# Shaping a nanobody against glycine cleavage system protein H

The starting design is a nanobody that meets glycine cleavage system protein H, from an unclassified Desulfovibrio, with all three CDRs and part of its framework. All structures and binding effects described here are computed, and none has been measured.

Target: MSLIPEDLRYSKDHMWVRMKDGEAVIGVTDYAQAQMDGITYMRIPSAGSHLAVGEVCGMVESSKPTKDLICPVKGEVAEANVALDSTPELCNKDPYGKGWILRIKTVEAPKDLMDAAAYADFCKTASK

Starting nanobody: EVQLVESGGGLVQAGGSLRLSCVASGIDIEGGFLAWYRQPPGNERDWVATIIDDYISYADSVKGRFTVSRDNAKNTLYLQMNSLEPEDTATYYCWDLNNAIWGQGTLVTVSS

Predicted starting complex, target first:
Amino acid sequence: MSLIPEDLRYSKDHMWVRMKDGEAVIGVTDYAQAQMDGITYMRIPSAGSHLAVGEVCGMVESSKPTKDLICPVKGEVAEANVALDSTPELCNKDPYGKGWILRIKTVEAPKDLMDAAAYADFCKTASK
Amino acid sequence: EVQLVESGGGLVQAGGSLRLSCVASGIDIEGGFLAWYRQPPGNERDWVATIIDDYISYADSVKGRFTVSRDNAKNTLYLQMNSLEPEDTATYYCWDLNNAIWGQGTLVTVSS
């Protein structure tokens, strides 16, 4: 059973979202990193980039086929976690803490995101 | 300093094709993190396609019609647009997501 914090929102592309003070912090869920047998490399955009919902905002490599990171919110990147350049395993070890990927300034509440219970149900049926 | 210059826009009939170019300076296109966006008249910018290293992804609205490619020797990113529809009318922009830089755009008008 993967860890699914109750205070976050989740996308169908296995991204978590933490909303605070008009900003969204996003990362890869514990479920997703486990399904990949651990992330070994990632590429993410720099601060100042603008992202749309559903836009590719990065990519991750693992022992499995490379996957796109699909942005779950619309906004401007305020900060990118530069530690992931040298230490991508933070996404595996602490996906909801030190494994954060982008902090995005957004003026809109994200839509169509799941709460933890819905995401848990989604993971049971999605096996992807 | 990083600069991106788009070109190749123009007026085209529905069903037609255009090839846009984005010439980069100050960075190498090879190994880049770049995207095409478009801004329809009076509307917000829409994401069109992204290339990260060799991985290319497209918005659903353009899949199968648009193709991203690059020429590393010319340091140029391309957007081949086929089967154009009036709703593809927009100013098209090339963005560098590593440096948060974009060009001034090139206008594409698709007439019915």

Numbering runs sequentially along each chain rather than by an antibody scheme. In CDR1, F33 lies against the target's R43, I44, P45, C57 and G58. CDR2 covers target V56, M59 and T66, and its D53 forms a salt bridge with target R43. CDR3 hydrogen-bonds to the target loop at S46, while framework Y37 and W47 meet target E55. Each candidate is compared with the parent, the best design so far.

## Candidate 1

I52Q+D53V+N99L is predicted to weaken binding severely. No reliable pose emerges, so only the old contacts can guide us. In CDR2, I52 lies against target R43, G58 and M59, and D53 pairs with R43; N99 in CDR3 is peripheral. Making a packing residue polar while removing the adjacent charge may be too much at once.

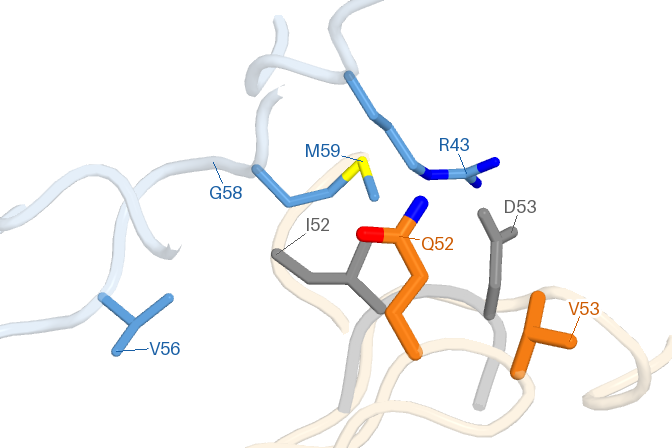
I52Q and D53V by target R43, V56, G58 and M59, with old side chains gray, new ones orange and target residues blue. Each close-up shows one of several predicted models, with close polar atoms joined by dashes; the text follows the consensus of the predictions, so the two can differ.

## Candidate 2

Y55Q+S57T+N99L comes out behind in the prediction. In CDR2, glutamine trades the tyrosine's packing on target M59 and T66 for contact with D68. Threonine rests on target V56 without the serine's hydrogen bond to D68, and L99 finds no lasting partner. Lost ring packing is one plausible cost.

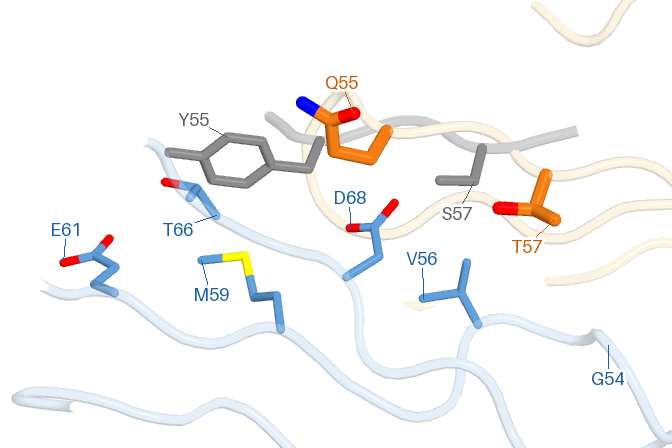
Y55Q and S57T near target V56, M59, T66 and D68.

## Candidate 3

N98E+A100V, both in CDR3, is predicted to strengthen binding and becomes the parent. E98 keeps the backbone hydrogen bond to target S46 and adds a salt bridge with R43, which D53 relinquishes. The larger V100 reaches target S46 as well as G48. Either the new charge pairing or the fuller packing could account for the gain.

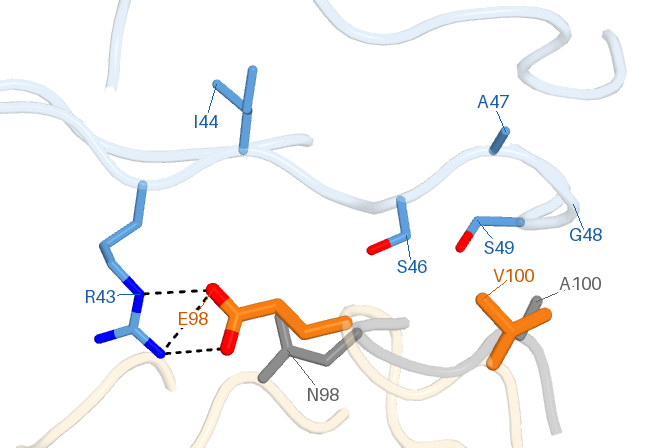
N98E and A100V beside target R43, S46 and G48.

## Candidate 4

G32Y+W95H is disfavored by the calculation. Position 32 in CDR1 only grazes target R43 with either residue, and position 95 in CDR3 swaps a glancing contact with target H50 for one with S49. D53 even regains its salt bridge, so the contacts do not explain the decline.

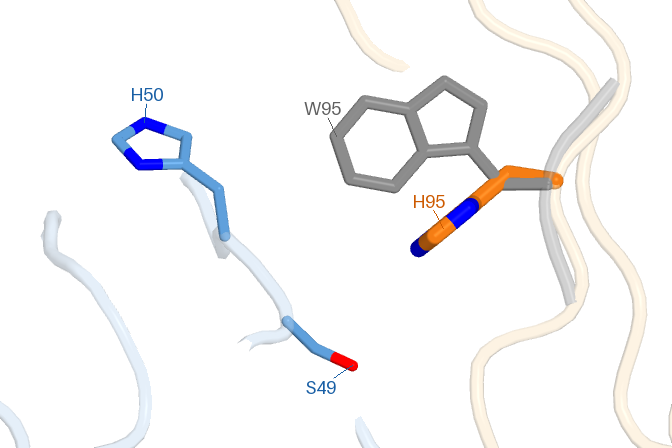
W95H next to target S49 and H50.

## Candidate 5

G31N+I52V+Y55I is expected to be a much weaker binder. N31 retains the backbone hydrogen bond to target R43, but CDR2 settles differently: V52 leaves target G58 and M59 for V56, and I55 leaves T66, also for V56. F33 loses target R43, and both Y55's and S57's hydrogen bonds to D68 disappear. This looks like a shift of the whole interface.

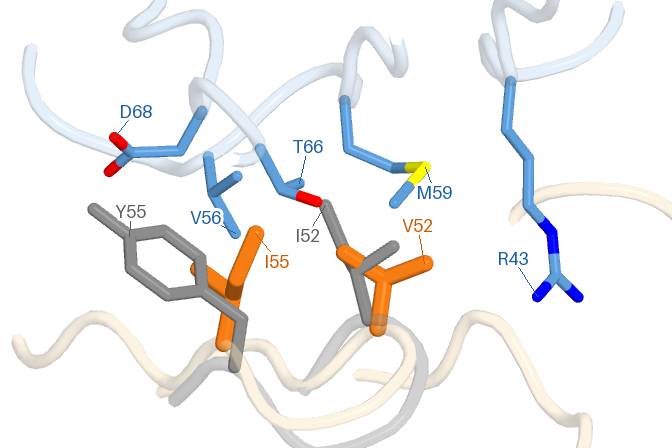
I52V and Y55I near target R43, V56, M59, T66 and D68, with the old binder laid onto the new pose.

## Candidate 6

D28T+S57G leaves predicted binding about level, and the parent stays. Position 28 in CDR1 has no persistent target contact either way. Glycine gives up the serine's hydrogen bond to target D68 and most of its contact with V56, which Y55 now touches. That hydrogen bond appears dispensable.

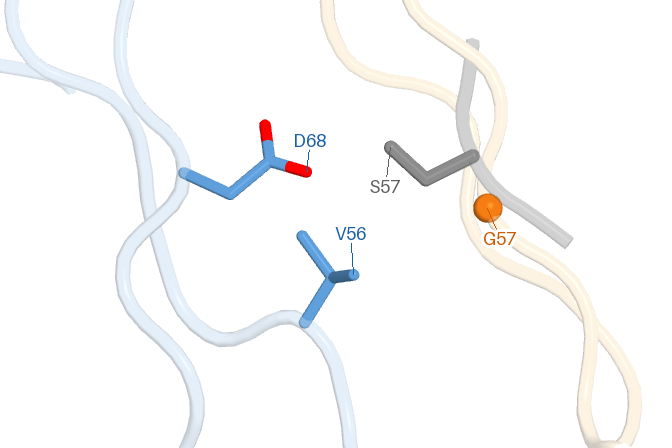
S57G beside target V56 and D68.

## Candidate 7

I52L+V100Y makes little difference to the prediction and is not kept. L52 preserves the isoleucine's contacts and adds target V56, while Y100 trades target S46 for S49. F33 slips off target R43, and framework E44 loses its salt bridge with target K74. Gains and losses may simply cancel.

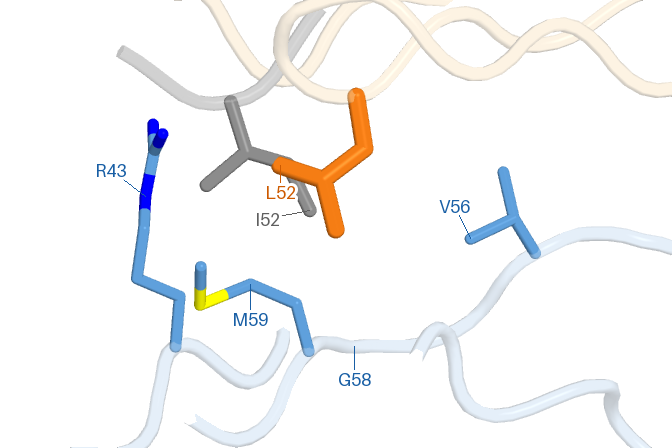
I52L among target R43, V56, G58 and M59.

## Candidate 8

I52V+Y55I+S57G, all in CDR2, is predicted to boost binding and becomes the parent. V52 holds target R43 and M59, and I55 holds T66 and D68, though without the tyrosine's hydrogen bond. D53 now packs on target M59 and recovers its salt bridge with R43.

Candidate 5 shares I52V+Y55I, so context matters: here G31 is intact and position 57 is glycine. Trimming these CDR2 side chains together may let the loop seat more closely.

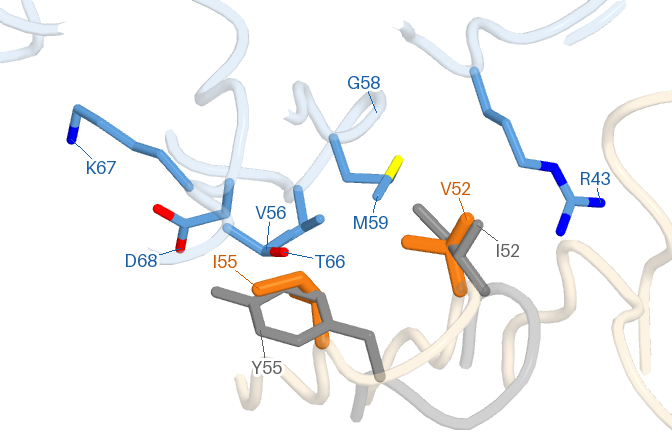
I52V and Y55I against target R43, M59, T66 and D68.

## Candidate 9

T50R+I55L+L97Y falls far behind in the prediction, with no dependable pose. In the parent, T50 of CDR2 sits on target V56 and I55 on T66 and D68. L97 of CDR3 lies on target P45, its backbone bonded to S46 and S49. Arginine and tyrosine may be too bulky for these sites, though neither is tested alone.

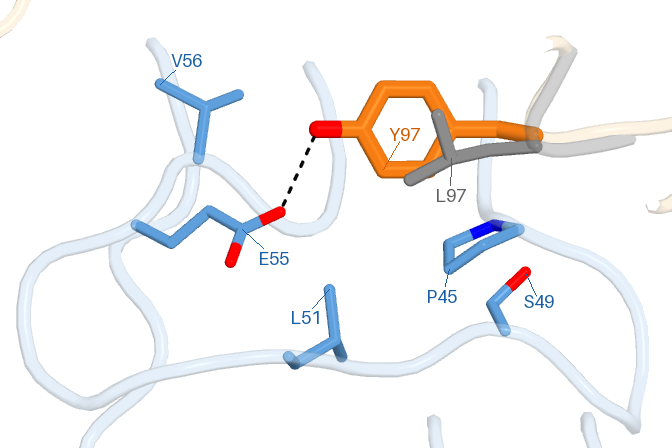
L97Y near target P45, S49, L51, E55 and V56.

## Candidate 10

G31D+D53W is predicted to diminish binding sharply. D31 keeps the backbone hydrogen bond to target R43. W53 spreads over target Y41, M59 and E61, ending both the aspartate's salt bridge with R43 and its like-charge approach to E61. W47 loses target V56 and V100 loses S46. The large ring, or a side chain at 31, may disturb the seating.

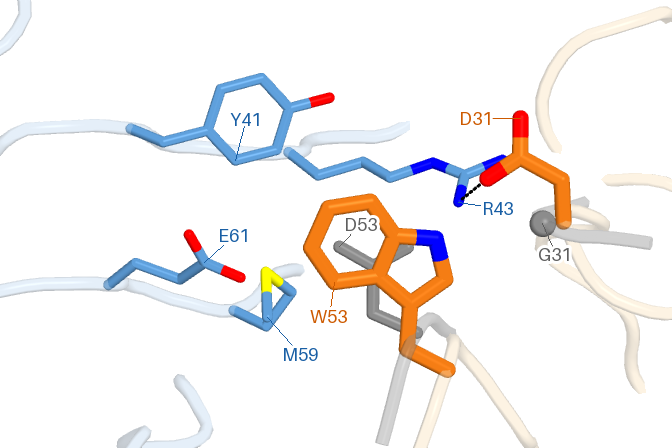
G31D and D53W near target Y41, R43, M59 and E61.

## Candidate 11

I55Y+E98D is strongly disfavored by the calculation. Tyrosine touches target D68 but misses T66. D98 retains both the salt bridge with target R43 and the backbone bond to S46. The shorter acid may pair less comfortably, but such modest contact changes do not explain so large a drop.

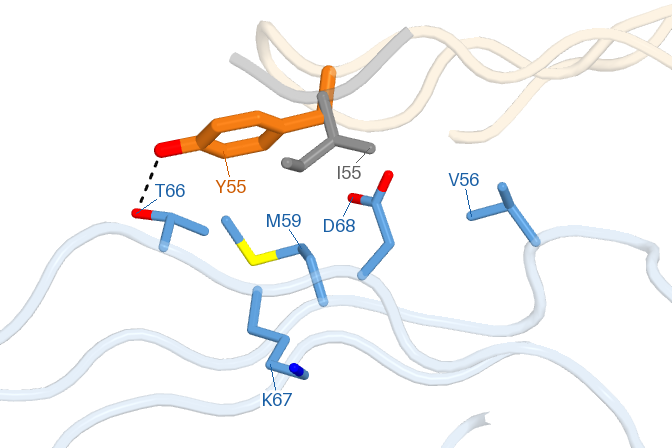
I55Y near target V56, M59, T66 and D68.

## Candidate 12

D54H+G57V+E98Q is expected to be a far weaker binder. Q98 replaces the salt bridge with neutral hydrogen bonds to target R43 and the I44 backbone. In CDR2, H54 loosens from target T66, while V57 fills in against V56 and D68. F33 loses target C57 and W47 loses V56. The missing charge and crowding at 57 are both suspects.

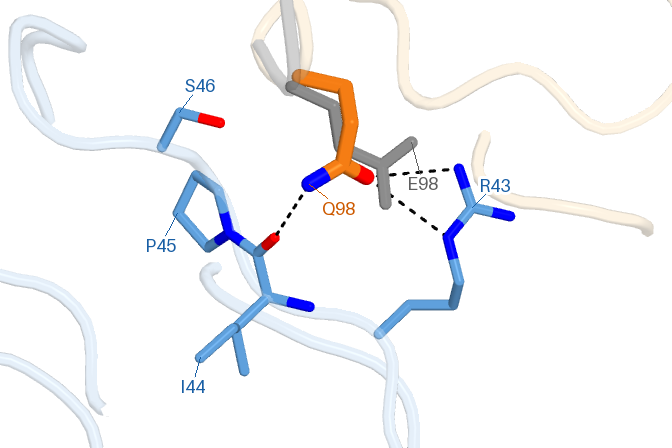
E98Q beside target R43, I44, P45 and S46.

## Candidate 13

I55Y+G57S+E98R is predicted to weaken binding greatly. Y55 still covers target T66 and D68, and S57 rests on V56, but D53 comes off M59. R98 hydrogen-bonds to target I44 and S46 while bringing its positive charge close to R43. Turning attraction into repulsion probably contributes, although the CDR2 reversions may too.

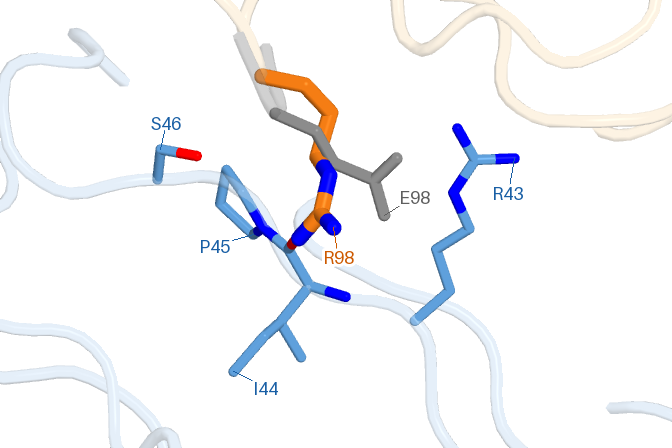
E98R beside target R43, I44, P45 and S46.

## Candidate 14

E30R+V52I+I55Y comes out behind the parent in the calculation. Position 30 in CDR1 remains clear of the target. I52 regains target G58, and Y55 hydrogen-bonds to D68 but moves from T66 to V56. D53 again leaves target M59, consistent with the smaller CDR2 residues seating the loop better.

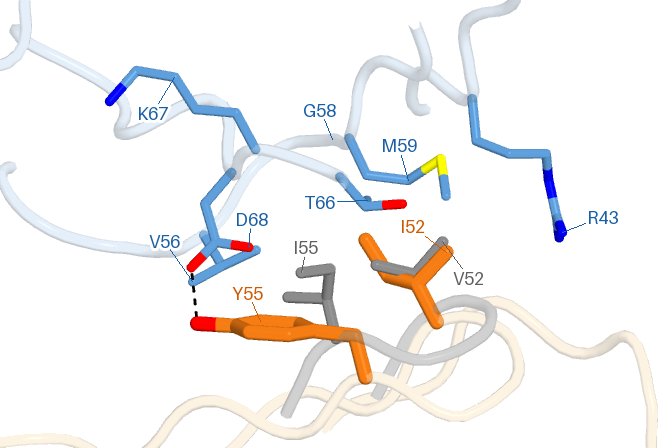
V52I and I55Y near target R43, V56, G58, M59, T66 and D68.

## Candidate 15

F33L+L97T+V100Y is heavily disfavored by the calculation and yields no trustworthy pose. F33 and L97 both lie on target P45 in the parent, so shrinking them together plausibly hollows out the nonpolar center of the interface. V100Y, by the target's S46 loop, is less suspect, having been tolerated in candidate 7.

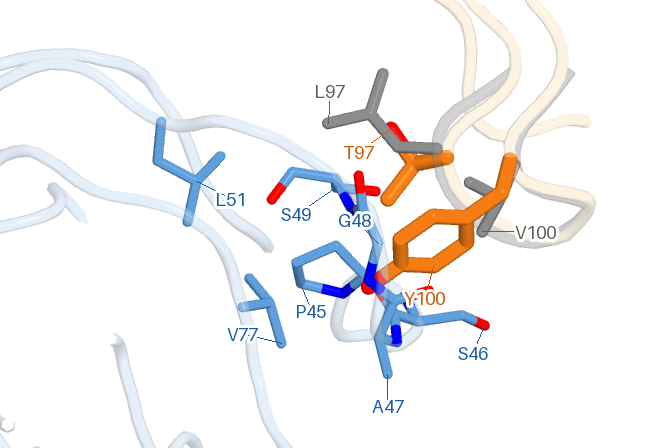
L97T and V100Y near target P45, S46, G48 and S49, with the variant laid onto the parent's pose.

## Candidate 16

G32Y+I55Q+V100K is predicted to diminish binding drastically, and its placement is uncertain. Polar side chains replace I55, on target T66 and D68, and V100, on target S46 and G48, which may sacrifice useful packing. G32Y also appears in the disfavored candidate 4, so the blame cannot be assigned.

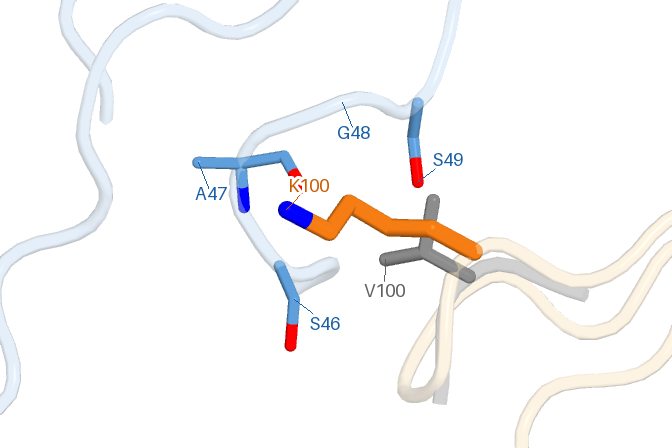
V100K by target S46, A47, G48 and S49, with the variant laid onto the parent's pose.

## Candidate 17

D53I+D54H leaves predicted binding essentially unchanged, and the parent is retained. I53 keeps contact with target M59, and H54 with T66. The salt bridge with target R43 goes, but so does the like-charge approach to E61, perhaps an even trade. This suggests that candidate 10 suffers from more than losing that bridge.

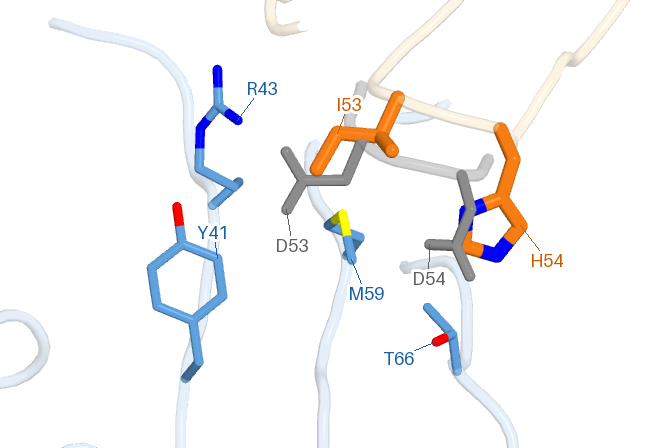
D53I and D54H near target Y41, R43, M59 and T66.

## What this target wants

The best design is candidate 8, carrying I52V+Y55I+S57G+N98E+A100V. It has a confidently modelled interface and is expected to be a much stronger binder than the start.

Final nanobody: EVQLVESGGGLVQAGGSLRLSCVASGIDIEGGFLAWYRQPPGNERDWVATIVDDIIGYADSVKGRFTVSRDNAKNTLYLQMNSLEPEDTATYYCWDLENVIWGQGTLVTVSS

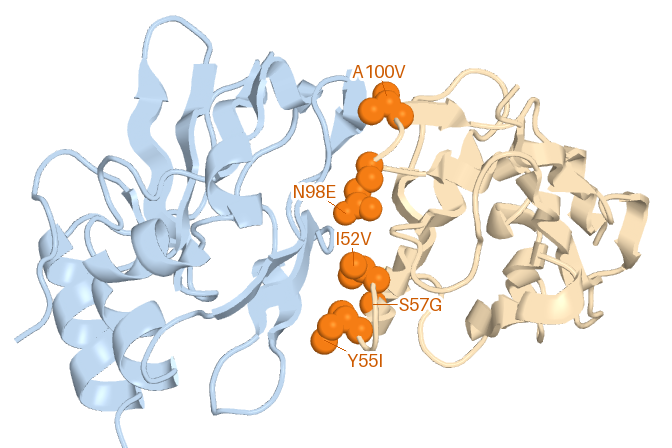
The final complex, with the target pale blue, the binder pale orange and side chains that differ from the start as orange spheres.

The predictions favor a nonpolar center, with binder F33 and L97 on target P45 and the CDR3 backbone bonded to the S46 loop. Beside it they favor glutamate at binder position 98, facing target R43, together with valine at 100. Framework Y37, R45 and W47 support the interface along target H50, E55 and V56, and E44 pairs with target K74, though none of these is varied.

In CDR2, the calculations prefer a compact combination: V52 on target R43 and M59, I55 on T66 and D68, and glycine at 57, with T50 retained on target V56. Binder positions 53 and 54 appear not to need their acids.

Substitutions always come in groups here, so the cautions are inferences. The predictions favor keeping binder G31 and G32, and avoiding aspartate, glutamine or arginine at 98, glutamine at 52 or 55, and great bulk at 50, 53 or 97. On this surface, a well-seated loop seems to matter more than an extra hydrogen bond.